Client: The target is imidazole glycerol phosphate synthase subunit hisH from Cyanidium caldarium.

Target sequence: MKNIGIINCGMGNLHSVSNAISNIGFNPVIINASKDLVSFACSALVLPGVGSFDLAIDRLEKKNLIEPVKLWIQEDRPFVGICLGLQLLFEGSDEGSKPGLKIFNGYVSQFKHSLVKKVPHMGWNKLYFNRFNTIDNLVPHYFHYDLQPWAYFVHSYYIEPKDCYTFNTTSLTFYGKQKIVSSISYNNILATQFHPEKSGLFGLFILKRFLSSY

Starting nanobody: EVQLVESGGGLVQAGGSLRLFCAASGFTFSSHFMAWLRQAPGKRREWVAMINTGGYTDYADSVKDRFTISRDNAKNTVSLQMNSLKPEDTAIYFCAAEVWFTGSEFYTDYWGQGTQVTVSS

The predicted pose of the binder on its target:
Amino acid sequence: MKNIGIINCGMGNLHSVSNAISNIGFNPVIINASKDLVSFACSALVLPGVGSFDLAIDRLEKKNLIEPVKLWIQEDRPFVGICLGLQLLFEGSDEGSKPGLKIFNGYVSQFKHSLVKKVPHMGWNKLYFNRFNTIDNLVPHYFHYDLQPWAYFVHSYYIEPKDCYTFNTTSLTFYGKQKIVSSISYNNILATQFHPEKSGLFGLFILKRFLSSY
Amino acid sequence: EVQLVESGGGLVQAGGSLRLFCAASGFTFSSHFMAWLRQAPGKRREWVAMINTGGYTDYADSVKDRFTISRDNAKNTVSLQMNSLKPEDTAIYFCAAEVWFTGSEFYTDYWGQGTQVTVSS
């Protein structure tokens, strides 16, 4: 049974992510310090999160996890970002003043009331895939052709990437008049604005397919 | 400014052939997959053919083996060769970039004004 490291930013939903990882046949371990990555011999790393961009960065700094996470990604080791964990991969956020992990070019922007009625974007919403840049064939054919895939969202900010050459946009979602990049991939990175741990069979399939490839 | 300009539409008899062209500008053409859509009178817009950056293609079932999409990255053009045309192929044909699907629905940021194709019986 492979150990999957779940980074503890002190934010939100570790129980739900741990349960999802267990349900798909892996052993979730909580990462509170860089030594935990070595001692648990993790095969993949999950960065979850809900809430404040700056607080998450501050807590990663206090735990001395910023550079180990960057190194993990630089070494092309399997990595999953969920919600805030997607946003932290970018340069920074309108939510705060601290720099992100700067893995990708682009910024995290606040929803504009001229484009959306309510903030946060909370609830189930549709995913749009293209026929060539799907989530690395993680979505089974019958979800793609027979059913509209839906995922669970809860966020007040969204990514605005500068250049899609740095990563593949793997899905889009619309909230009011705002187009959202709802998932991305690049090498061994999968990152979603939605919560796969709360998105039913679809979310569990994505996680299982991605984590089983390593 | 992104522009997609279609040409080559017209009137053709059933069983005939027609070739559509699309000239693209205002974006890095070689980095985007391209598509043809069509909309018949009183019908919803439907997807017809797609071609990725590497030249791989995919087609709607209704046009497989009759239509061929191709691209020329040096000229920033996409074309659609339409053979064995049927009256059911009568539609406005649109060139599009970056088409996204949710079930049978789709979305695109960029499409042109379209070119009319009319197939008479």
């Amino acid at each position: 049974m492979k150990n999957i490291g779940i980074i503890n930013c002190g934010m939100g939903n570790l129980h739900s992510v741990s349960n999802a990882i267990s349900n798909i046949g892996f052993n979730p371990v909580i990462i509170n310090a860089s030594k935990d990555l070595v001692s648990f011999a993790c095969s993949a790393l999950v960065l979850p999160g809900v809430g404040s961009f700056d607080l998450a960065i501050d807590r990663l700094e206090k735990k001395n996890l910023i550079e180990p996470v960057k190194l993990w990604i630089q070494e092309d080791r399997p990595f999953v970002g969920i919600c805030l964990g997607l946003q932290l991969l970018f340069e920074g956020s309108d939510e705060g003043s601290k720099p992100g992990l700067k893995i990708f070019n682009g910024y995290v922007s606040q929803f504009k009331h001229s484009l959306v009625k309510k903030v946060p974007h909370m609830g189930w919403n549709k995913l749009y895939f293209n026929r060539f840049n799907t989530i690395d064939n993680l979505v089974p054919h019958y979800f793609h052709y027979d059913l509209q895939p839906w995922a669970y969202f809860v966020h007040s900010y969204y990514i605005e990437p500068k250049d899609c050459y740095t990563f593949n946009t793997t899905s889009l979602t619309f909230y009011g008049k705002q187009k959202i990049v709802s998932s991305i991939s690049y090498n061994n990175i999968l990152a979603t604005q939605f919560h796969p741990e709360k998105s039913g069979l679809f979310g569990l399939f994505i996680l299982k397919r991605f984590l089983s490839s390593y | 400014e992104v522009q997609l300009v279609e040409s080559g539409g017209g009137l053709v008899q059933a069983g005939g052939s027609l070739r559509l062209f699309c000239a693209a500008s205002g974006f890095t053409f070689s980095s985007h997959f391209m598509a043809w859509l069509r909309q018949a009178p009183g019908k919803r817009r439907e997807w017809v053919a797609m071609i990725n950056t590497g030249g791989y293609t995919d087609y709607a079932d209704s046009v497989k083996d009759r239509f061929t999409i191709s691209r020329d990255n040096a000229k920033n053009t996409v074309s659609l060769q339409m053979n064995s045309l049927k009256p059911e192929d009568t539609a406005i044909y649109f060139c599009a970039a970056e088409v996204w699907f949710t079930g049978s629905e789709f979305y695109t940021d960029y499409w042109g004004q379209g070119t009319q194709v009319t197939v008479s019986s």

Consultant: Every structure here is computed, so each effect on binding is a prediction rather than a measurement.

Client: Numbering sequentially along each chain, is the nanobody's S31D variant predicted to bind more tightly or more loosely than the start?

Consultant: Neither; predicted affinity is about the same. Serine and aspartate at this CDR1 position both rest against target Y165, and the added charge finds no evident partner. The starting design remains the parent, the best so far on which changes are made.

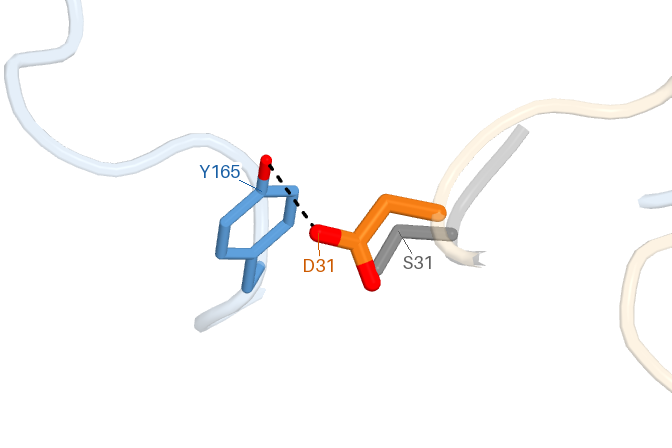
S31D beside target Y165, with the old side chain gray, the new one orange and target residues blue. Only one of the repeated predictions is pictured each time, with dashes for its possible hydrogen bonds; the text follows the consensus of the predictions, so the two can differ.

Client: Suppose CDR2 carries Y56E. Would the predicted binding be poorer?

Consultant: No, better. The tyrosine only grazes target F132, whereas glutamate settles against it, perhaps because a flexible chain fits there more easily than a ring. Binder G103 also gains a backbone hydrogen bond with target L147. This variant becomes the parent.

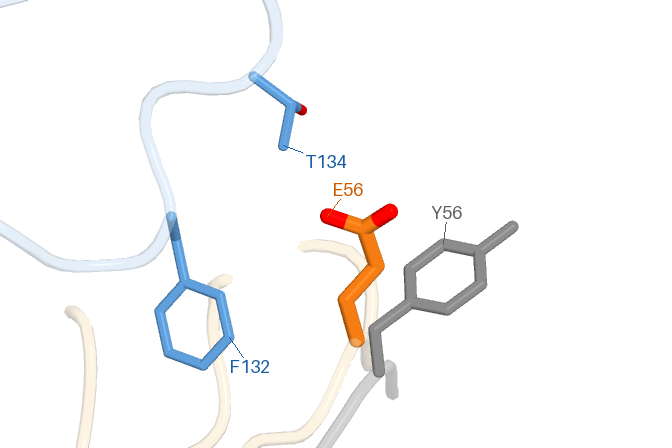
Y56E with target F132 and T134.

Client: Does combining F33V, I51M, T57V, T102M and Y107W improve binding?

Consultant: No, it makes predicted binding far worse, and the parent stays. In the parent, CDR1's F33 lies against target N130 and F132, while CDR2's I51 and T57 just brush F132. In CDR3, T102 hydrogen-bonds to the backbone of target L127, and Y107 meets target Y128 and F174. The variant cannot be placed reliably on the target. Losing the ring at 33 or the hydroxyl at 102 could matter, but no single change can be blamed.

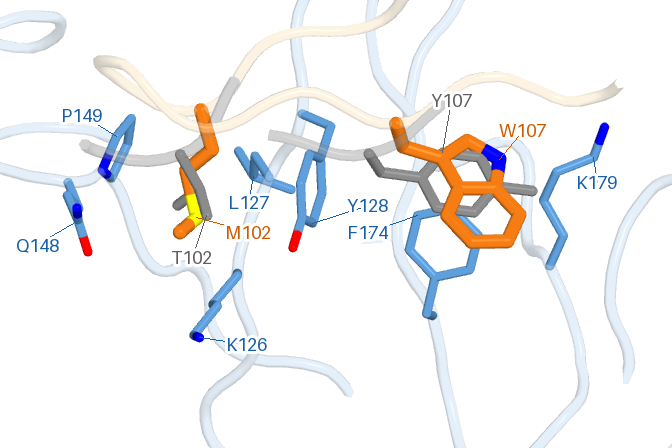
T102M and Y107W with target K126, L127, Y128, Q148, P149, F174 and K179.

Client: Against the parent, is a variant with E56Y and S104K tighter or looser?

Consultant: Neither; its modelled affinity is similar. The restored tyrosine hardly reaches target F132, and binder S31 loses its contact with target Y165. Meanwhile, CDR3 position 104 trades a glancing touch on target Y145 for packing against target D146. Gains and losses may cancel. The parent keeps E56 and S104.

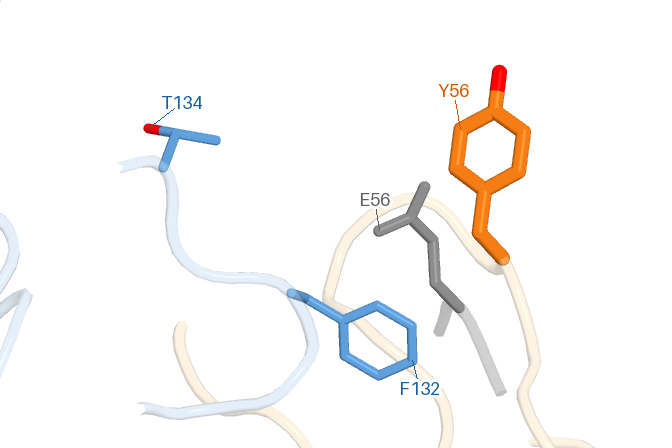
E56Y with target F132 and T134.

Client: Suppose S31D, M50L, D65G, A97T and S104K come together. Would this be a poorer binder?

Consultant: No, it is predicted to be a better one. Binder D31 still touches target Y165, and L50 in CDR2 lies against target R131 and F132 as methionine does. Framework position 65 and CDR3 position 97 have no stable target contact before or after, and K104 has none here. The contacts don't explain the gain, and no change can be singled out. All five pass into the new parent.

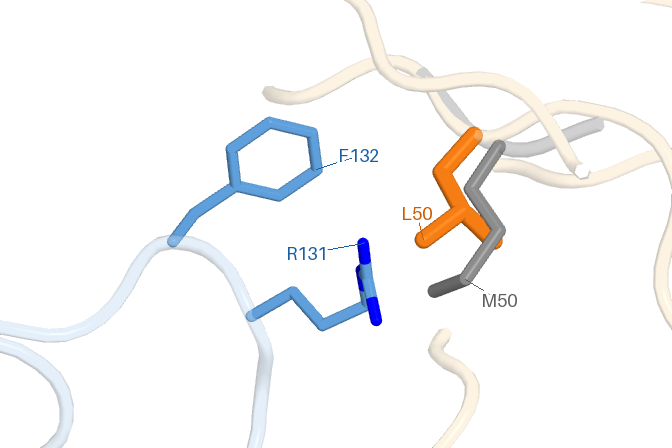
M50L with target R131 and F132.

Client: Does V99I in CDR3 improve binding?

Consultant: No, computed binding is far worse. Valine only skims target F129 and N130. With isoleucine there is a backbone hydrogen bond to N130, binder H32 meets target Y165, and binder D58 hydrogen-bonds to target Y145. These added contacts don't account for the loss. Possibly the extra bulk disturbs how the loop sits. The parent keeps valine.

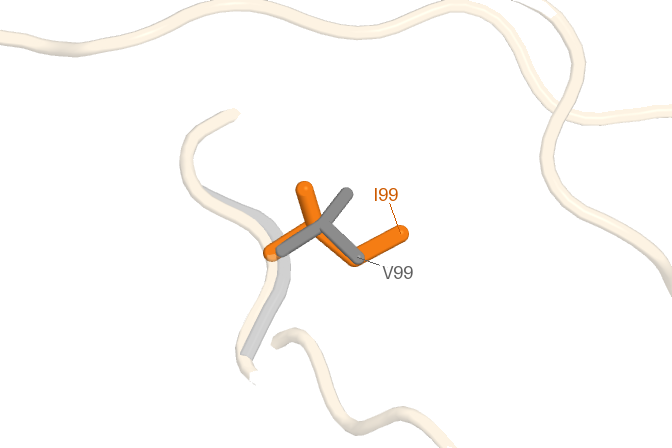
V99I, with no target residue near enough to draw.

Client: Is the K104R variant tighter or looser than the parent?

Consultant: Neither; the expected affinity is about equal. Lysine has no lasting partner in the parent, while arginine lies against target D146 and forms a salt bridge with it. The charges suit each other, but the cost of shedding water and fixing a long side chain may offset the attraction. The parent is unchanged.

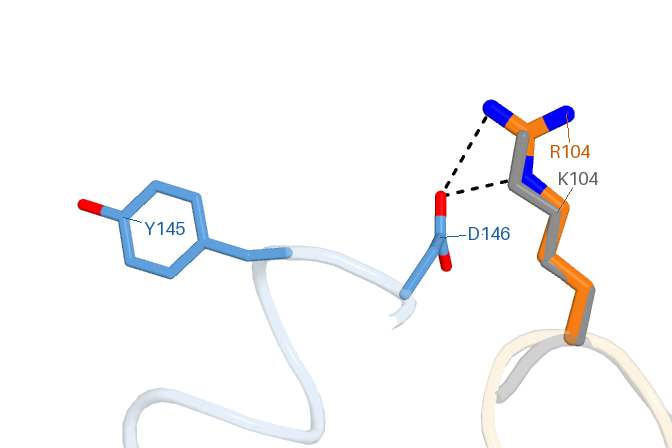
K104R with target Y145 and D146.

Client: Suppose CDR3 has both E105W and D109W. Would binding suffer?

Consultant: Yes, the prediction is a far poorer binder. In the parent, E105 forms a salt bridge with target K126, and D109 with target K179. The variant has no trustworthy bound arrangement. Bulky, neutral rings probably make poor substitutes for acids facing lysines, though the two effects can't be separated. Both acids stay.

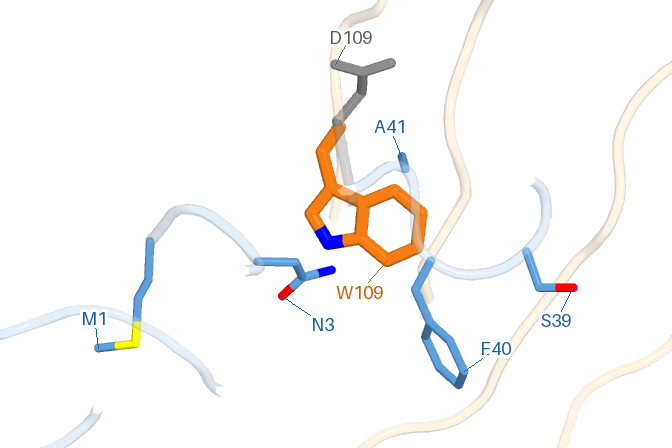
D109W, with the old binder laid onto the new pose and target M1, N3, S39, F40 and A41 drawn.

Client: Does L50M together with K104R improve binding?

Consultant: Yes, predicted binding improves. Methionine keeps leucine's contacts with target R131 and F132, and arginine again pairs with target D146. Since K104R alone is neutral on the same parent, the gain seems to need M50, either by itself or with R104. Its unbranched, sulfur-containing chain may fit better against the target's arginine and aromatic ring. This variant is the new parent.

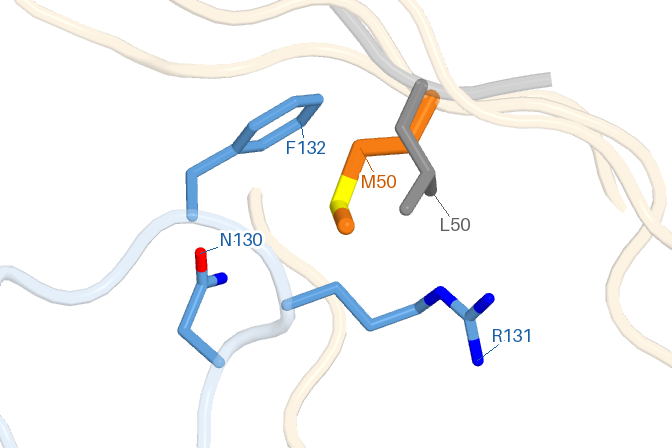
L50M with target N130, R131 and F132.

Client: With M50I and Y59S in CDR2, is the variant tighter or looser?

Consultant: Looser, by prediction. Isoleucine still meets target R131 and F132, but serine loses the tyrosine's faint touch on R131. Binder D58 and F101 come away from target F132 and F143 respectively, and binder V99 loses a backbone bond to target N130. New contacts, including a hydrogen bond from binder E98 to N130, apparently don't compensate. Branching at 50 may shift the fit, but Y59S could also be responsible. Neither is kept.

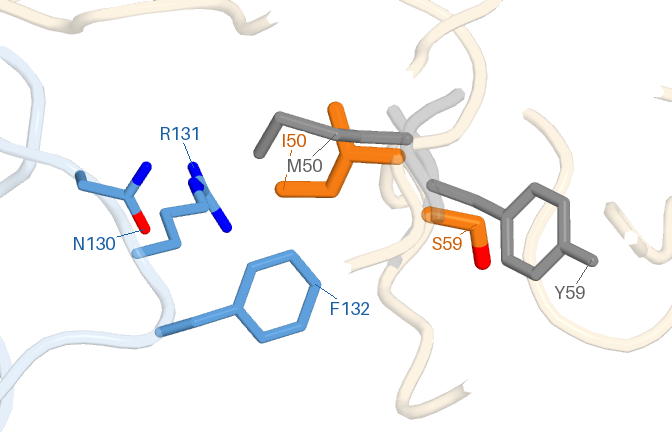
M50I and Y59S with target N130, R131 and F132.

Client: Suppose CDR3 carries T102Q. Would the nanobody bind less well?

Consultant: Yes, it is expected to. Glutamine preserves threonine's bond to the target L127 backbone and its contact with Y128, and also reaches target K126, Q148 and P149. Although other contacts appear too, binder W47 loses target R131, binder F101 loses target F143, and binder G103 loses its backbone bond with target L147. The longer side chain may win local contacts by displacing its neighbours. T102 stays.

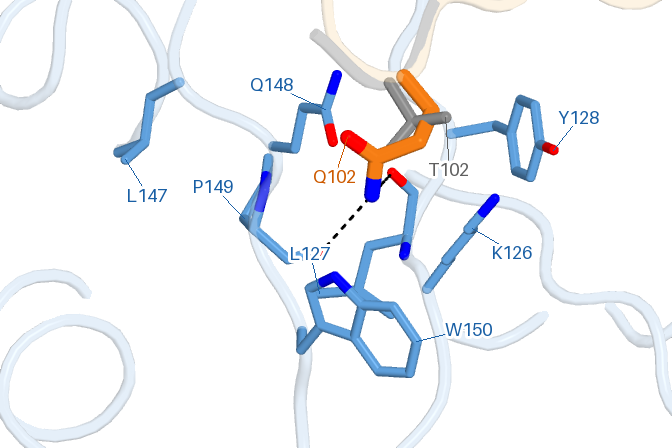
T102Q with target K126, L127, Y128, L147, Q148, P149 and W150.

Client: Does the combination of G65D, R104D and E105D improve binding?

Consultant: No, it makes modelled binding worse. Neither CDR3 aspartate holds on to the target, so the salt bridges to target D146 and K126 disappear, as does the bond between binder G103 and target L147. An acid at 104 may be repelled by D146, and aspartate at 105 may be too short to reach K126. Framework position 65 remains out of contact. The parent stands.

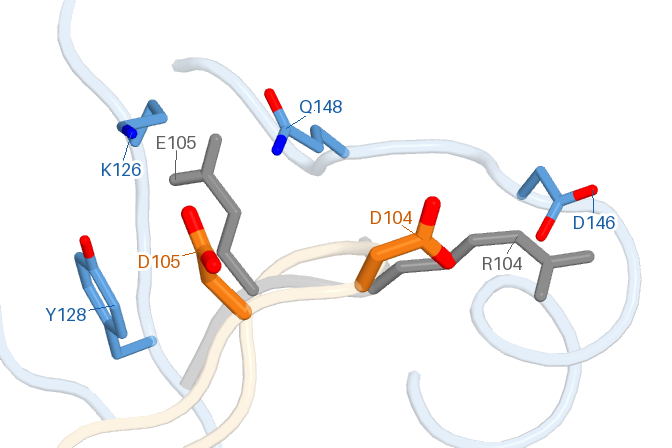
R104D and E105D with target K126, Y128, D146 and Q148.

Client: Is a variant with D31S, G65D and R104K tighter or looser than the parent?

Consultant: Neither; computed affinity roughly matches. Serine touches target Y165 more lightly than aspartate, position 65 still has no partner, and lysine stays against target D146 without the salt bridge. That bridge therefore looks dispensable. The parent is retained.

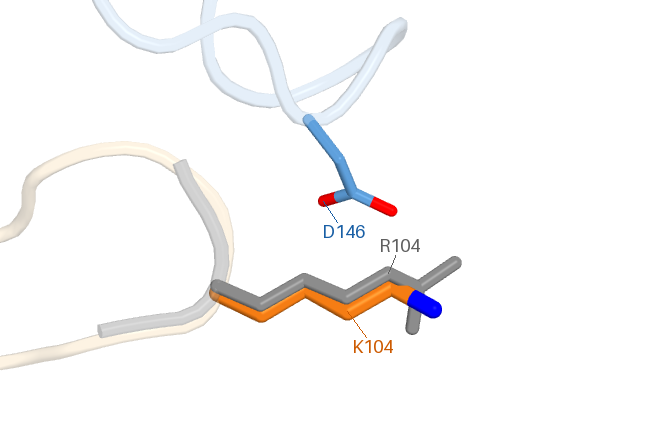
R104K with target D146.

Client: Suppose G65D and R104K come with E105D instead. Would this be a poorer binder?

Consultant: Yes, slightly poorer in the prediction, so the parent stays. Binder K104 still meets target D146 and position 65 makes no contact, but the bridge from 105 to target K126 is gone. Because G65D and R104K are tolerated in the previous variant, the shorter acid is the likely cause. The clearer loss with R104D in place of R104K suggests that an acid at 104 has its own cost.

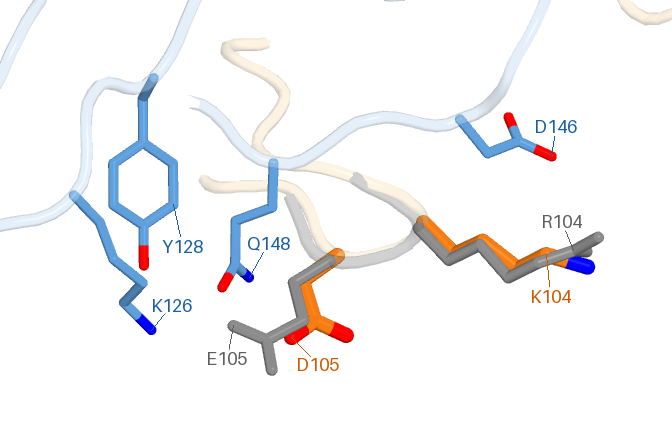
R104K and E105D with target K126, Y128, D146 and Q148.

Client: Which design is best overall?

Consultant: The variant made by L50M with K104R, which is predicted to bind far better than the start, with a confidently modelled interface. Its net changes are S31D, Y56E, D65G, A97T and S104R.

Final sequence: EVQLVESGGGLVQAGGSLRLFCAASGFTFSDHFMAWLRQAPGKRREWVAMINTGGETDYADSVKGRFTISRDNAKNTVSLQMNSLKPEDTAIYFCATEVWFTGREFYTDYWGQGTQVTVSS

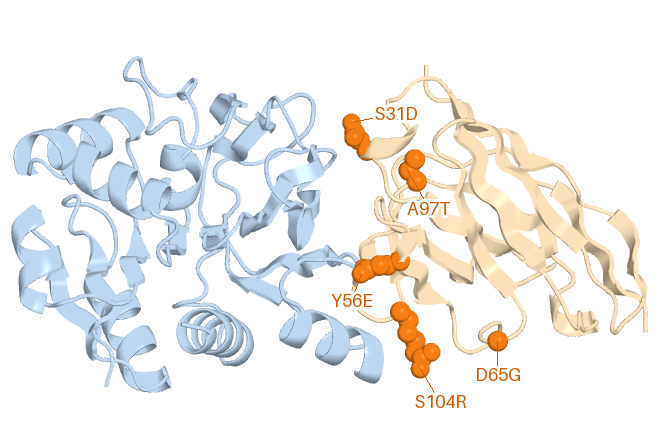
The whole final complex, with the target pale blue, the binder pale orange and side chains that differ from the start as orange spheres.

Client: What does this target want from a binder?

Consultant: The predictions favor a CDR3 fitted against the target's strands. Binder W100 spreads over target Y128 to N130 and T169 to L172, and binder F101 pairs backbones with target F129, though neither is varied here. Small, polar T102 bonds to target L127, and aromatic Y107 covers target Y128 and F174. Acids at binder 105 and 109 meet target K126 and K179, with glutamate's reach preferred at 105. Either arginine or lysine at 104 suits target D146.

Around target R131 and F132, the models favor flexible methionine at binder 50, alongside aromatic F33 and W47 and acidic D58. Glutamate at 56 helps when introduced, although its contact with F132 comes and goes.

The predictions argue against isoleucine at 99, glutamine at 102, aspartate at 104 or 105, and replacing both lysine-facing acids with tryptophan. They also caution against trusting added contacts alone, since a variant can gain them while its predicted binding falls.